Biochemist: What is the target, and where does the binder sit?

Structural biologist: It is a protein tyrosine phosphatase from Triparma laevis, possibly just one domain. The site is a largely nonpolar patch of helices and loops with polar residues around it. All structures and binding effects here are predictions, and none is measured.

Biochemist: These are the sequences.

Target: MARQRDPGPSLMPFSDSITRLFVGNGAQAMDVKTLKRLNIGAVLNCAPNVCKDPVKKDHMKFISYATVDAHDDSTFSILSTCLDDATSFVDAAHARGKGVLVHCMAGSNRSATLGMAYILSRDKPNLFDLFEEASMVRPSILQNQSFQLQLCQLAKGLNCLTRRESDNVRNKKKVK

Starting minibinder: MRSEREIRLYIRRLEVLISLARQSGEEKLAERLERILERAKKGLKNMKKQAKKWDKMLDEEFED

In silico complex, binder last:
Amino acid sequence: MARQRDPGPSLMPFSDSITRLFVGNGAQAMDVKTLKRLNIGAVLNCAPNVCKDPVKKDHMKFISYATVDAHDDSTFSILSTCLDDATSFVDAAHARGKGVLVHCMAGSNRSATLGMAYILSRDKPNLFDLFEEASMVRPSILQNQSFQLQLCQLAKGLNCLTRRESDNVRNKKKVK
Amino acid sequence: MRSEREIRLYIRRLEVLISLARQSGEEKLAERLERILERAKKGLKNMKKQAKKWDKMLDEEFED
Repeated sequence: MARQRDPGPSLMPFSDSITRLFVGNGAQAMDVKTLKRLNIGAVLNCAPNVCKDPVKKDHMKFISYATVDAHDDSTFSILSTCLDDATSFVDAAHARGKGVLVHCMAGSNRSATLGMAYILSRDKPNLFDLFEEASMVRPSILQNQSFQLQLCQLAKGLNCLTRRESDNVRNKKKVK
Repeated sequence: MRSEREIRLYIRRLEVLISLARQSGEEKLAERLERILERAKKGLKNMKKQAKKWDKMLDEEFED
């Protein structure tokens, strides 16, 4: 099986634990064949000012569509502004048994940040383990340092900053 | 052995991990990751140096 065809990452679950959540780019949001194959029935567009609305096409009418107007800069409060709406949209689609694509233009910062925040809120995994897992799926994610900080603040509030390092199976207790 | 592209992606991933660790107050983790990053950067530099030596040897073999 040849794997070296596509230069960008193929759509696949953003984490192993929430297999109906996908993060992608604007072109992937328009790819009807792949959306149907992956049972994606909902699309969240995180960059509506630069990415097209797929539901205007007849063959995309099977898709529930929503937007969150997120900006990829150093001042935009993406989690406080967008996470609740994104979470509600993802939850509603999953309740219908459908997968969700969360996308922006490149699939690198806005959609990846919201995808990671959703997973943190649901499964409360260790933040660093989550980033490593997600970066294996989409290698160039989370370059925006302000979004990094917002995720750290969320993870801190959820107790998702582990005291143990990678690959420590015993020392779970902290000095008190 | 890893390709040059794979090593560059690995380095980028380490840089984000270090940034996350520092922003989270995990300074010991950040310090460990920085040492790993330094080794990866040296490996990449050495790989590029070896590739240049091979290219130069091939060019000289077919010159005049």

Is the interaction likely to be reinforced by aspartate in place of the binder's Leu9?

Structural biologist: Yes, likely reinforced. Leu9, in the first helix, rests against the target's Pro139, while aspartate makes no steady contact in this model, so the contacts don't explain the gain. This variant becomes the parent, the best design so far and the basis for further substitutions. From here on, residues numbered above a hundred are the target's, and the rest are the binder's.

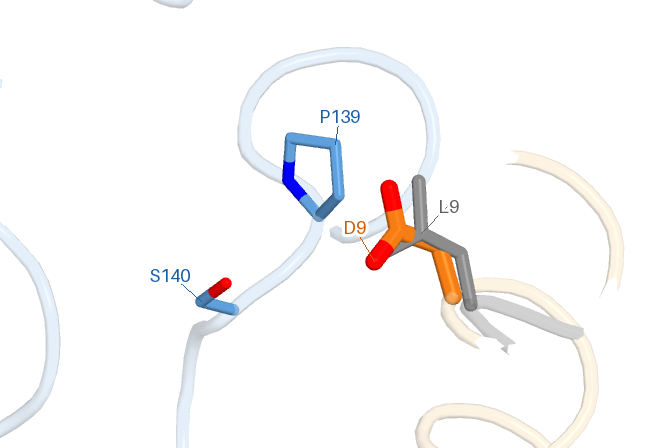
Aspartate in place of Leu9 near the target's Pro139 and Ser140, with the old side chain gray, the new one orange and target residues blue. These views use one predicted model apiece and draw its polar contacts as dashes; the text goes by what most predictions agree on, which may be fewer bonds.

Biochemist: Imagine the parent with lysine in place of Leu17. How would affinity compare?

Structural biologist: Much lower, by prediction. Leu17 lies against Phe128, Phe131 and Glu132. Lysine keeps both rings but loses Glu132, and new contacts from Ala21 and Ser24 don't compensate. A charge is probably unwelcome on this aromatic surface.

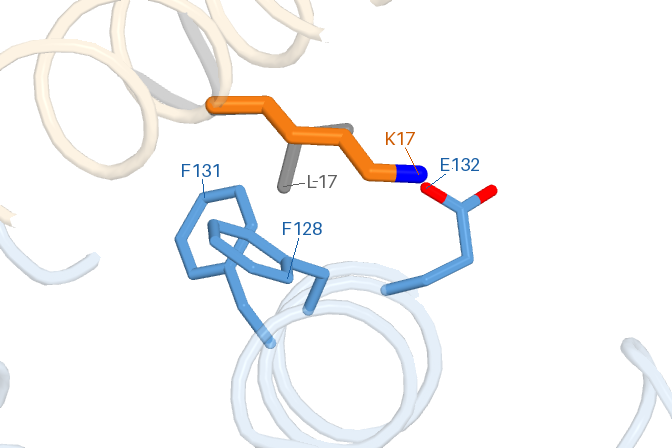
Lysine in place of Leu17, with the target's Phe128, Phe131 and Glu132.

Biochemist: With serine in place of Glu26, is binding tightened or loosened?

Structural biologist: Greatly loosened, by the look of the prediction. Glu26, in the loop between the binder's helices, leans on Phe128. Serine may be too short to cover that ring, though the variant has no reliable pose to inspect.

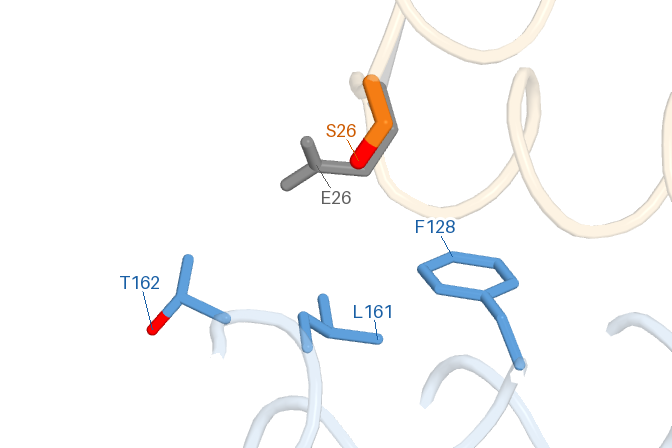
Serine in place of Glu26, overlaid on the parent's pose beside the target's Phe128, Leu161 and Thr162.

Biochemist: Is the interaction likely to be reinforced by glutamine in place of Ser19?

Structural biologist: No, likely badly undermined. Ser19 hydrogen-bonds to Gln148. Glutamine can make such bonds too, but its length may spoil the geometry. That is only an inference, since the binder cannot be placed with confidence.

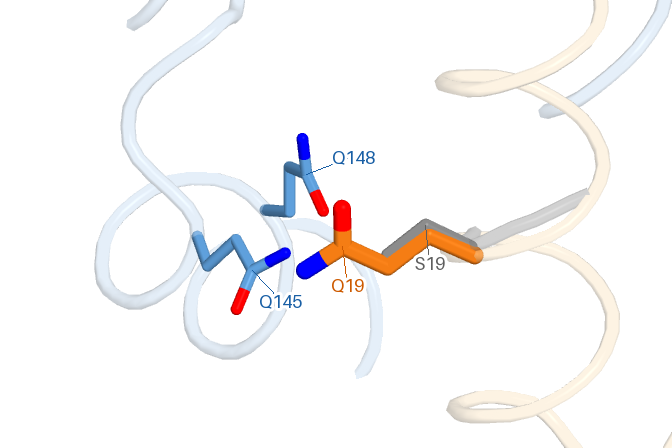
Glutamine in place of Ser19, overlaid on the parent's pose near the target's Gln145 and Gln148.

Biochemist: Imagine alanine in place of Leu17. How would affinity compare?

Structural biologist: Predicted affinity is far lower, and no dependable pose emerges. A methyl group presumably cannot fill leucine's space against Phe128 and Phe131. Together with lysine, this suggests the position needs both bulk and nonpolar character.

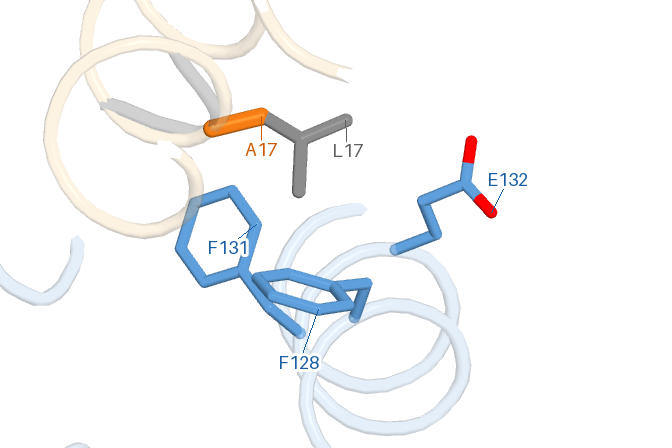
Alanine in place of Leu17, overlaid on the parent's pose with the target's Phe128, Phe131 and Glu132.

Biochemist: Does methionine in place of Leu20 tighten binding or loosen it?

Structural biologist: It tightens predicted binding. Leu20 sits centrally among Phe128, Phe131, Leu142, Gln148 and Cys152. Methionine keeps all but Phe128, which Ala21 now touches, while Val16 reaches Gln148. The flexible, unbranched chain may let the helix settle more comfortably. Met20 joins Asp9 in the parent.

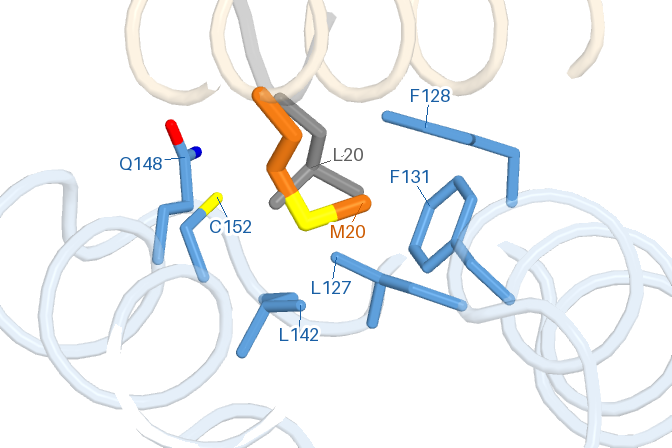
Methionine in place of Leu20, among the target's Leu127, Phe128, Phe131, Leu142, Gln148 and Cys152.

Biochemist: Are histidine in place of Ser19 and valine in place of Ala21 likely to reinforce the interaction?

Structural biologist: No, they likely undermine it severely. His19 keeps the bond to Gln148 and adds Gln145, and Val21 still meets Phe128. But Gln23 loses its own bond to Gln148, and Glu26 and Leu29 leave Phe128. Added bulk may shift the binder, though neither substitution can be blamed alone.

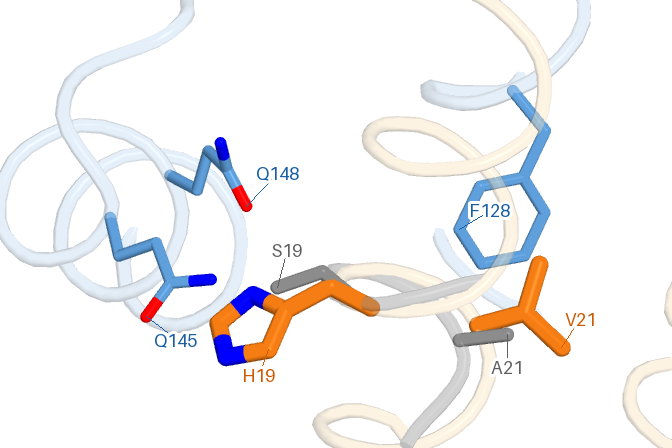
Histidine in place of Ser19 and valine in place of Ala21, with the target's Phe128, Gln145 and Gln148.

Biochemist: Imagine lysine in place of Leu17 now that Met20 is present. How would affinity compare?

Structural biologist: Again far lower in the prediction. Lysine keeps leucine's contacts with both phenylalanines and even forms a salt bridge with Glu132, as does Arg13. Meanwhile Met20 shifts from Leu142 toward Leu127 and Phe128, and Glu26 loses Phe128. Ion pairs apparently cannot repay the cost of a charge in this nonpolar core.

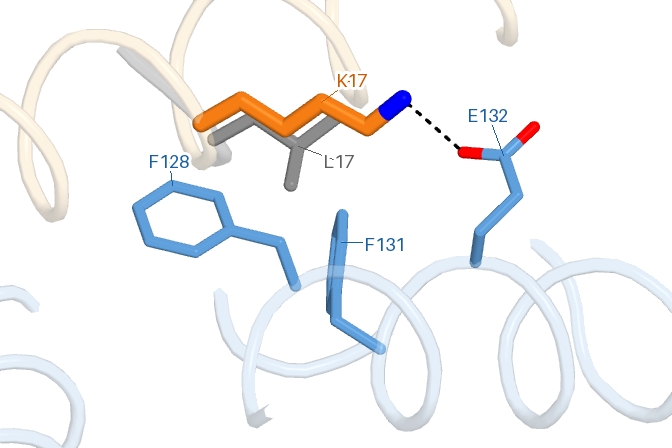
Lysine in place of Leu17 in the Met20 parent, beside the target's Phe128, Phe131 and Glu132.

Biochemist: With proline in place of Asp9, is binding tightened or loosened?

Structural biologist: Loosened, the modelling suggests. In the current parent Asp9 does rest on Pro139, whereas proline only grazes Pro139 and Ser140. Proline also lacks a backbone amide hydrogen and may distort the helix.

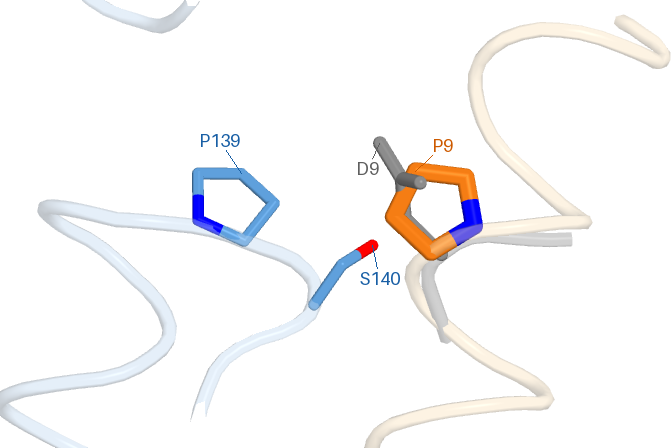
Proline in place of Asp9, near the target's Pro139 and Ser140.

Biochemist: Is the interaction likely to be reinforced by asparagine in place of Arg2 plus glutamate in place of Ala21?

Structural biologist: No, likely much weakened, with no trustworthy pose. Arg2, near the binder's tip, has no steady target contact, whereas Ala21 touches Phe128. A carboxylate against that ring is the more plausible culprit, but the two effects aren't separated.

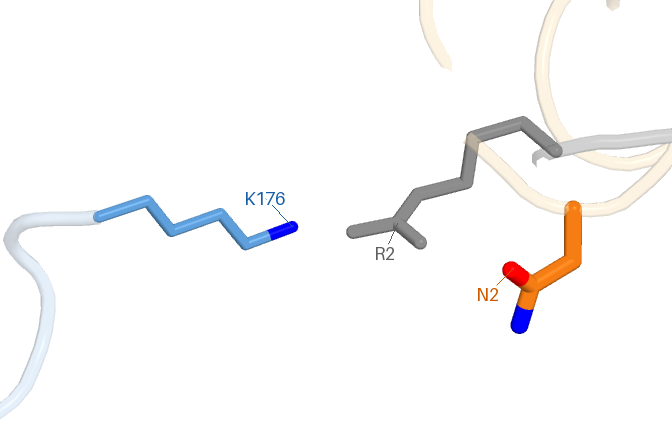
Asparagine in place of Arg2, overlaid on the parent's pose with the target's Lys176.

Biochemist: Imagine methionine in place of Glu26 and tyrosine in place of Leu33. How would affinity compare?

Structural biologist: Higher than the parent's, as computed. Met26 keeps Phe128 and adds Leu161, nonpolar neighbors that should suit it. Leu33, in the second helix, has no steady target contact, but tyrosine reaches Glu132 with a hydrogen bond. Arg13 also gains a hydrogen bond to Ser135 and contact with the target's Met136. The credit belongs to the pair of substitutions, and both enter the parent.

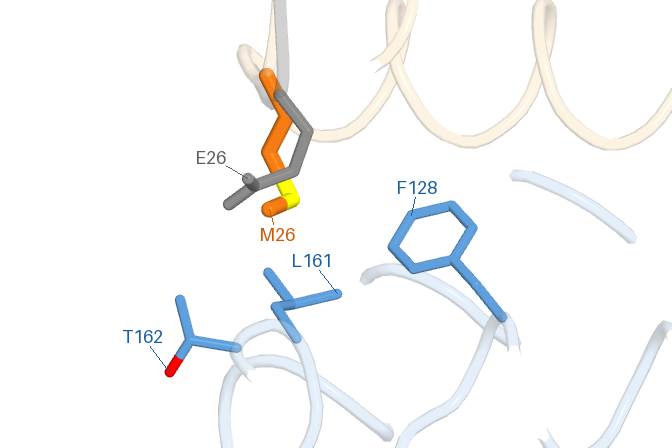
Methionine in place of Glu26, with the target's Phe128, Leu161 and Thr162.

Biochemist: With phenylalanine in place of Gln23 and arginine in place of Ile36, is binding tightened or loosened?

Structural biologist: Seemingly neither, in the prediction. Gln23 hydrogen-bonds to Gln148 and touches Leu149. Phenylalanine trades that bond for packing across Gln145, Gln148, Leu149 and Cys152. Ile36 has no steady contact, and arginine merely brushes Glu132. The parent stays.

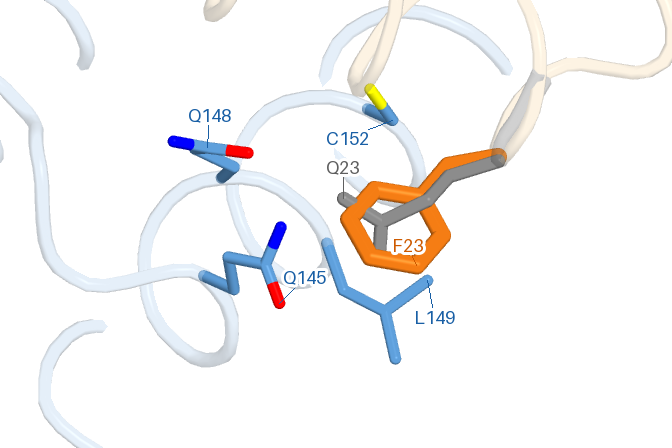
Phenylalanine in place of Gln23, with the target's Gln145, Gln148, Leu149 and Cys152.

Biochemist: Is the interaction likely to be reinforced by arginine in place of Ile36 with lysine in place of Phe62?

Structural biologist: No, likely left as is. Neither of these second-helix positions steadily engages the target before or after, which probably explains why the added charges matter so little. Neither substitution is kept.

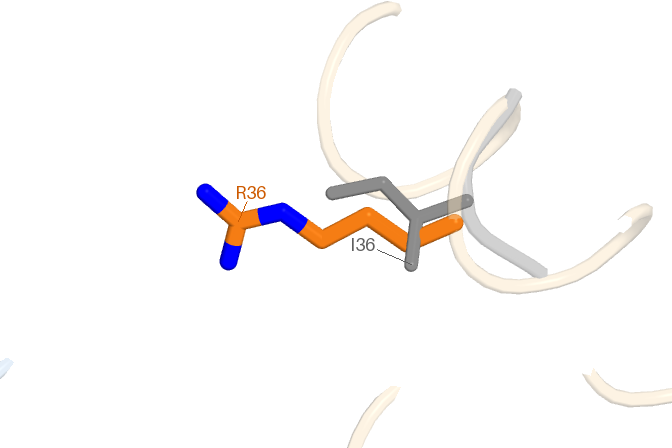
Arginine in place of Ile36, with no target residue close enough to draw.

Biochemist: Imagine leucine in place of Ser19 and aspartate in place of Gln23. How would affinity compare?

Structural biologist: It is expected to be far lower. Leu19 touches Gln145, and Asp23 lies against Leu149 and Cys152. Both hydrogen bonds to Gln148 disappear, and a negative charge meets nonpolar neighbors. Either could hurt, and this variant cannot divide the blame.

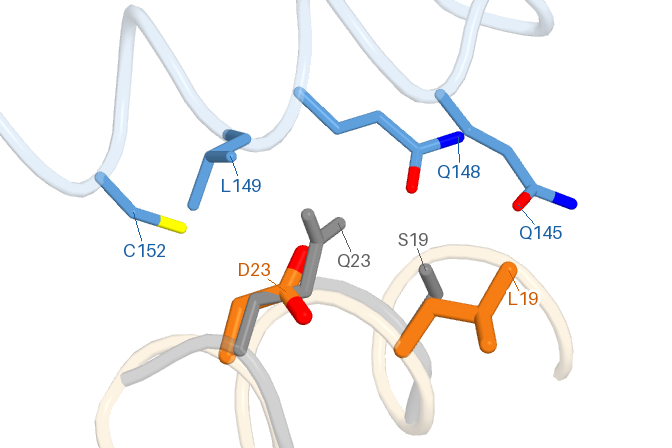
Leucine in place of Ser19 and aspartate in place of Gln23, with the target's Gln145, Gln148, Leu149 and Cys152.

Biochemist: With tyrosine in place of Ala21, is binding tightened or loosened?

Structural biologist: Loosened, going by the model. Tyrosine touches Phe128 as alanine does, and Met20 gains that ring too. But Leu29 loses it, and Arg13 gives up its bond to Ser135 and its contact with Met136. The large side chain may nudge the binder out of position.

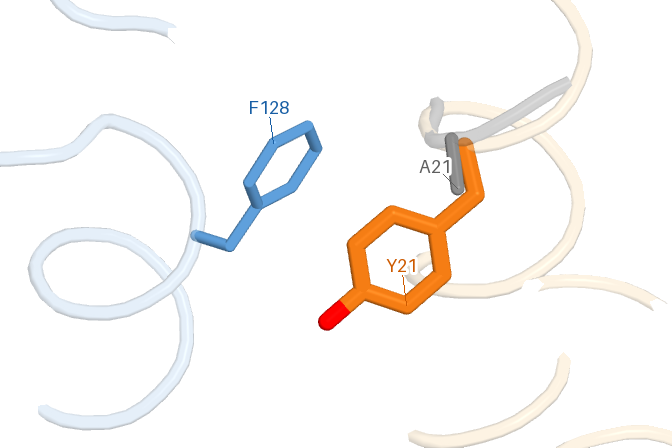
Tyrosine in place of Ala21, beside the target's Phe128.

Biochemist: Is the interaction likely to be reinforced by phenylalanine in place of Gln23 alone?

Structural biologist: No, likely about unchanged. The ring again spreads over Gln145, Gln148, Leu149 and Cys152, apparently just offsetting the lost hydrogen bond. The parent keeps glutamine.

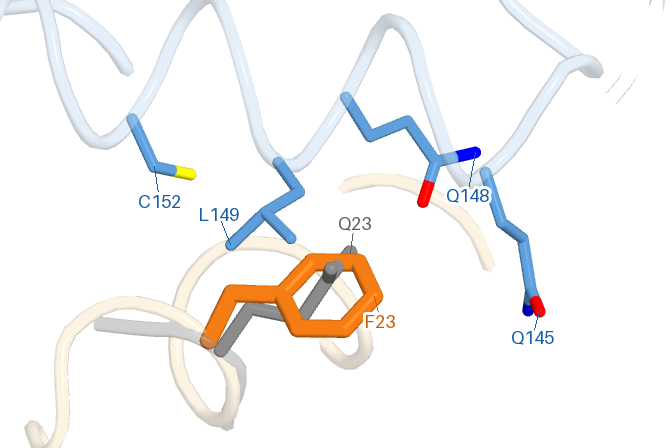
Phenylalanine alone in place of Gln23, against the target's Gln145, Gln148, Leu149 and Cys152.

Biochemist: Which design is best overall?

Structural biologist: The one carrying Asp9, Met20, Met26 and Tyr33. Its interface is confidently modelled, and its predicted binding is far better than the starting design's.

Final minibinder: MRSEREIRDYIRRLEVLISMARQSGMEKLAERYERILERAKKGLKNMKKQAKKWDKMLDEEFED

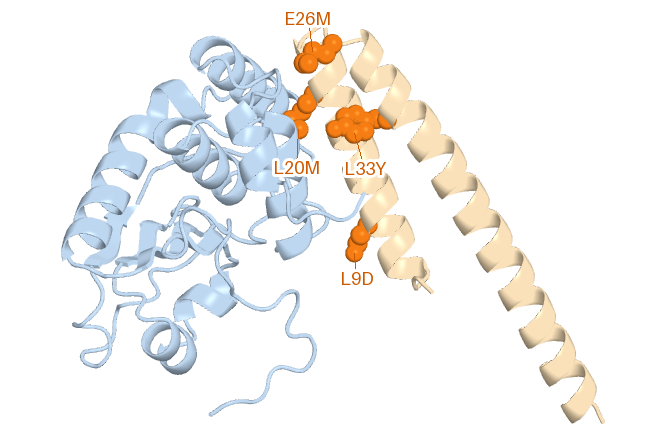
The whole final complex, with the target pale blue, the binder pale orange and side chains that differ from the start as orange spheres.

Biochemist: What does this target want from a binder?

Structural biologist: The predictions favor nonpolar cover for its Phe128, Phe131 and Leu142, supplied by the binder's Val16, Leu17, Met20 and Leu29, with Met26 extending to Leu161. Position 21 does best as a small alanine. Around that core they favor hydrogen bonds from Arg12 to Ser140, Arg13 to Ser135, Ser19 and Gln23 to Gln148, and Tyr33 to Glu132, though the tyrosine's benefit is seen only alongside Met26. Position 23 also accepts phenylalanine, and position 9 prefers aspartate to leucine or proline. The predictions disfavor lysine or alanine at 17, serine at 26 and larger residues at 19 or 21, even when the newcomer adds contacts of its own.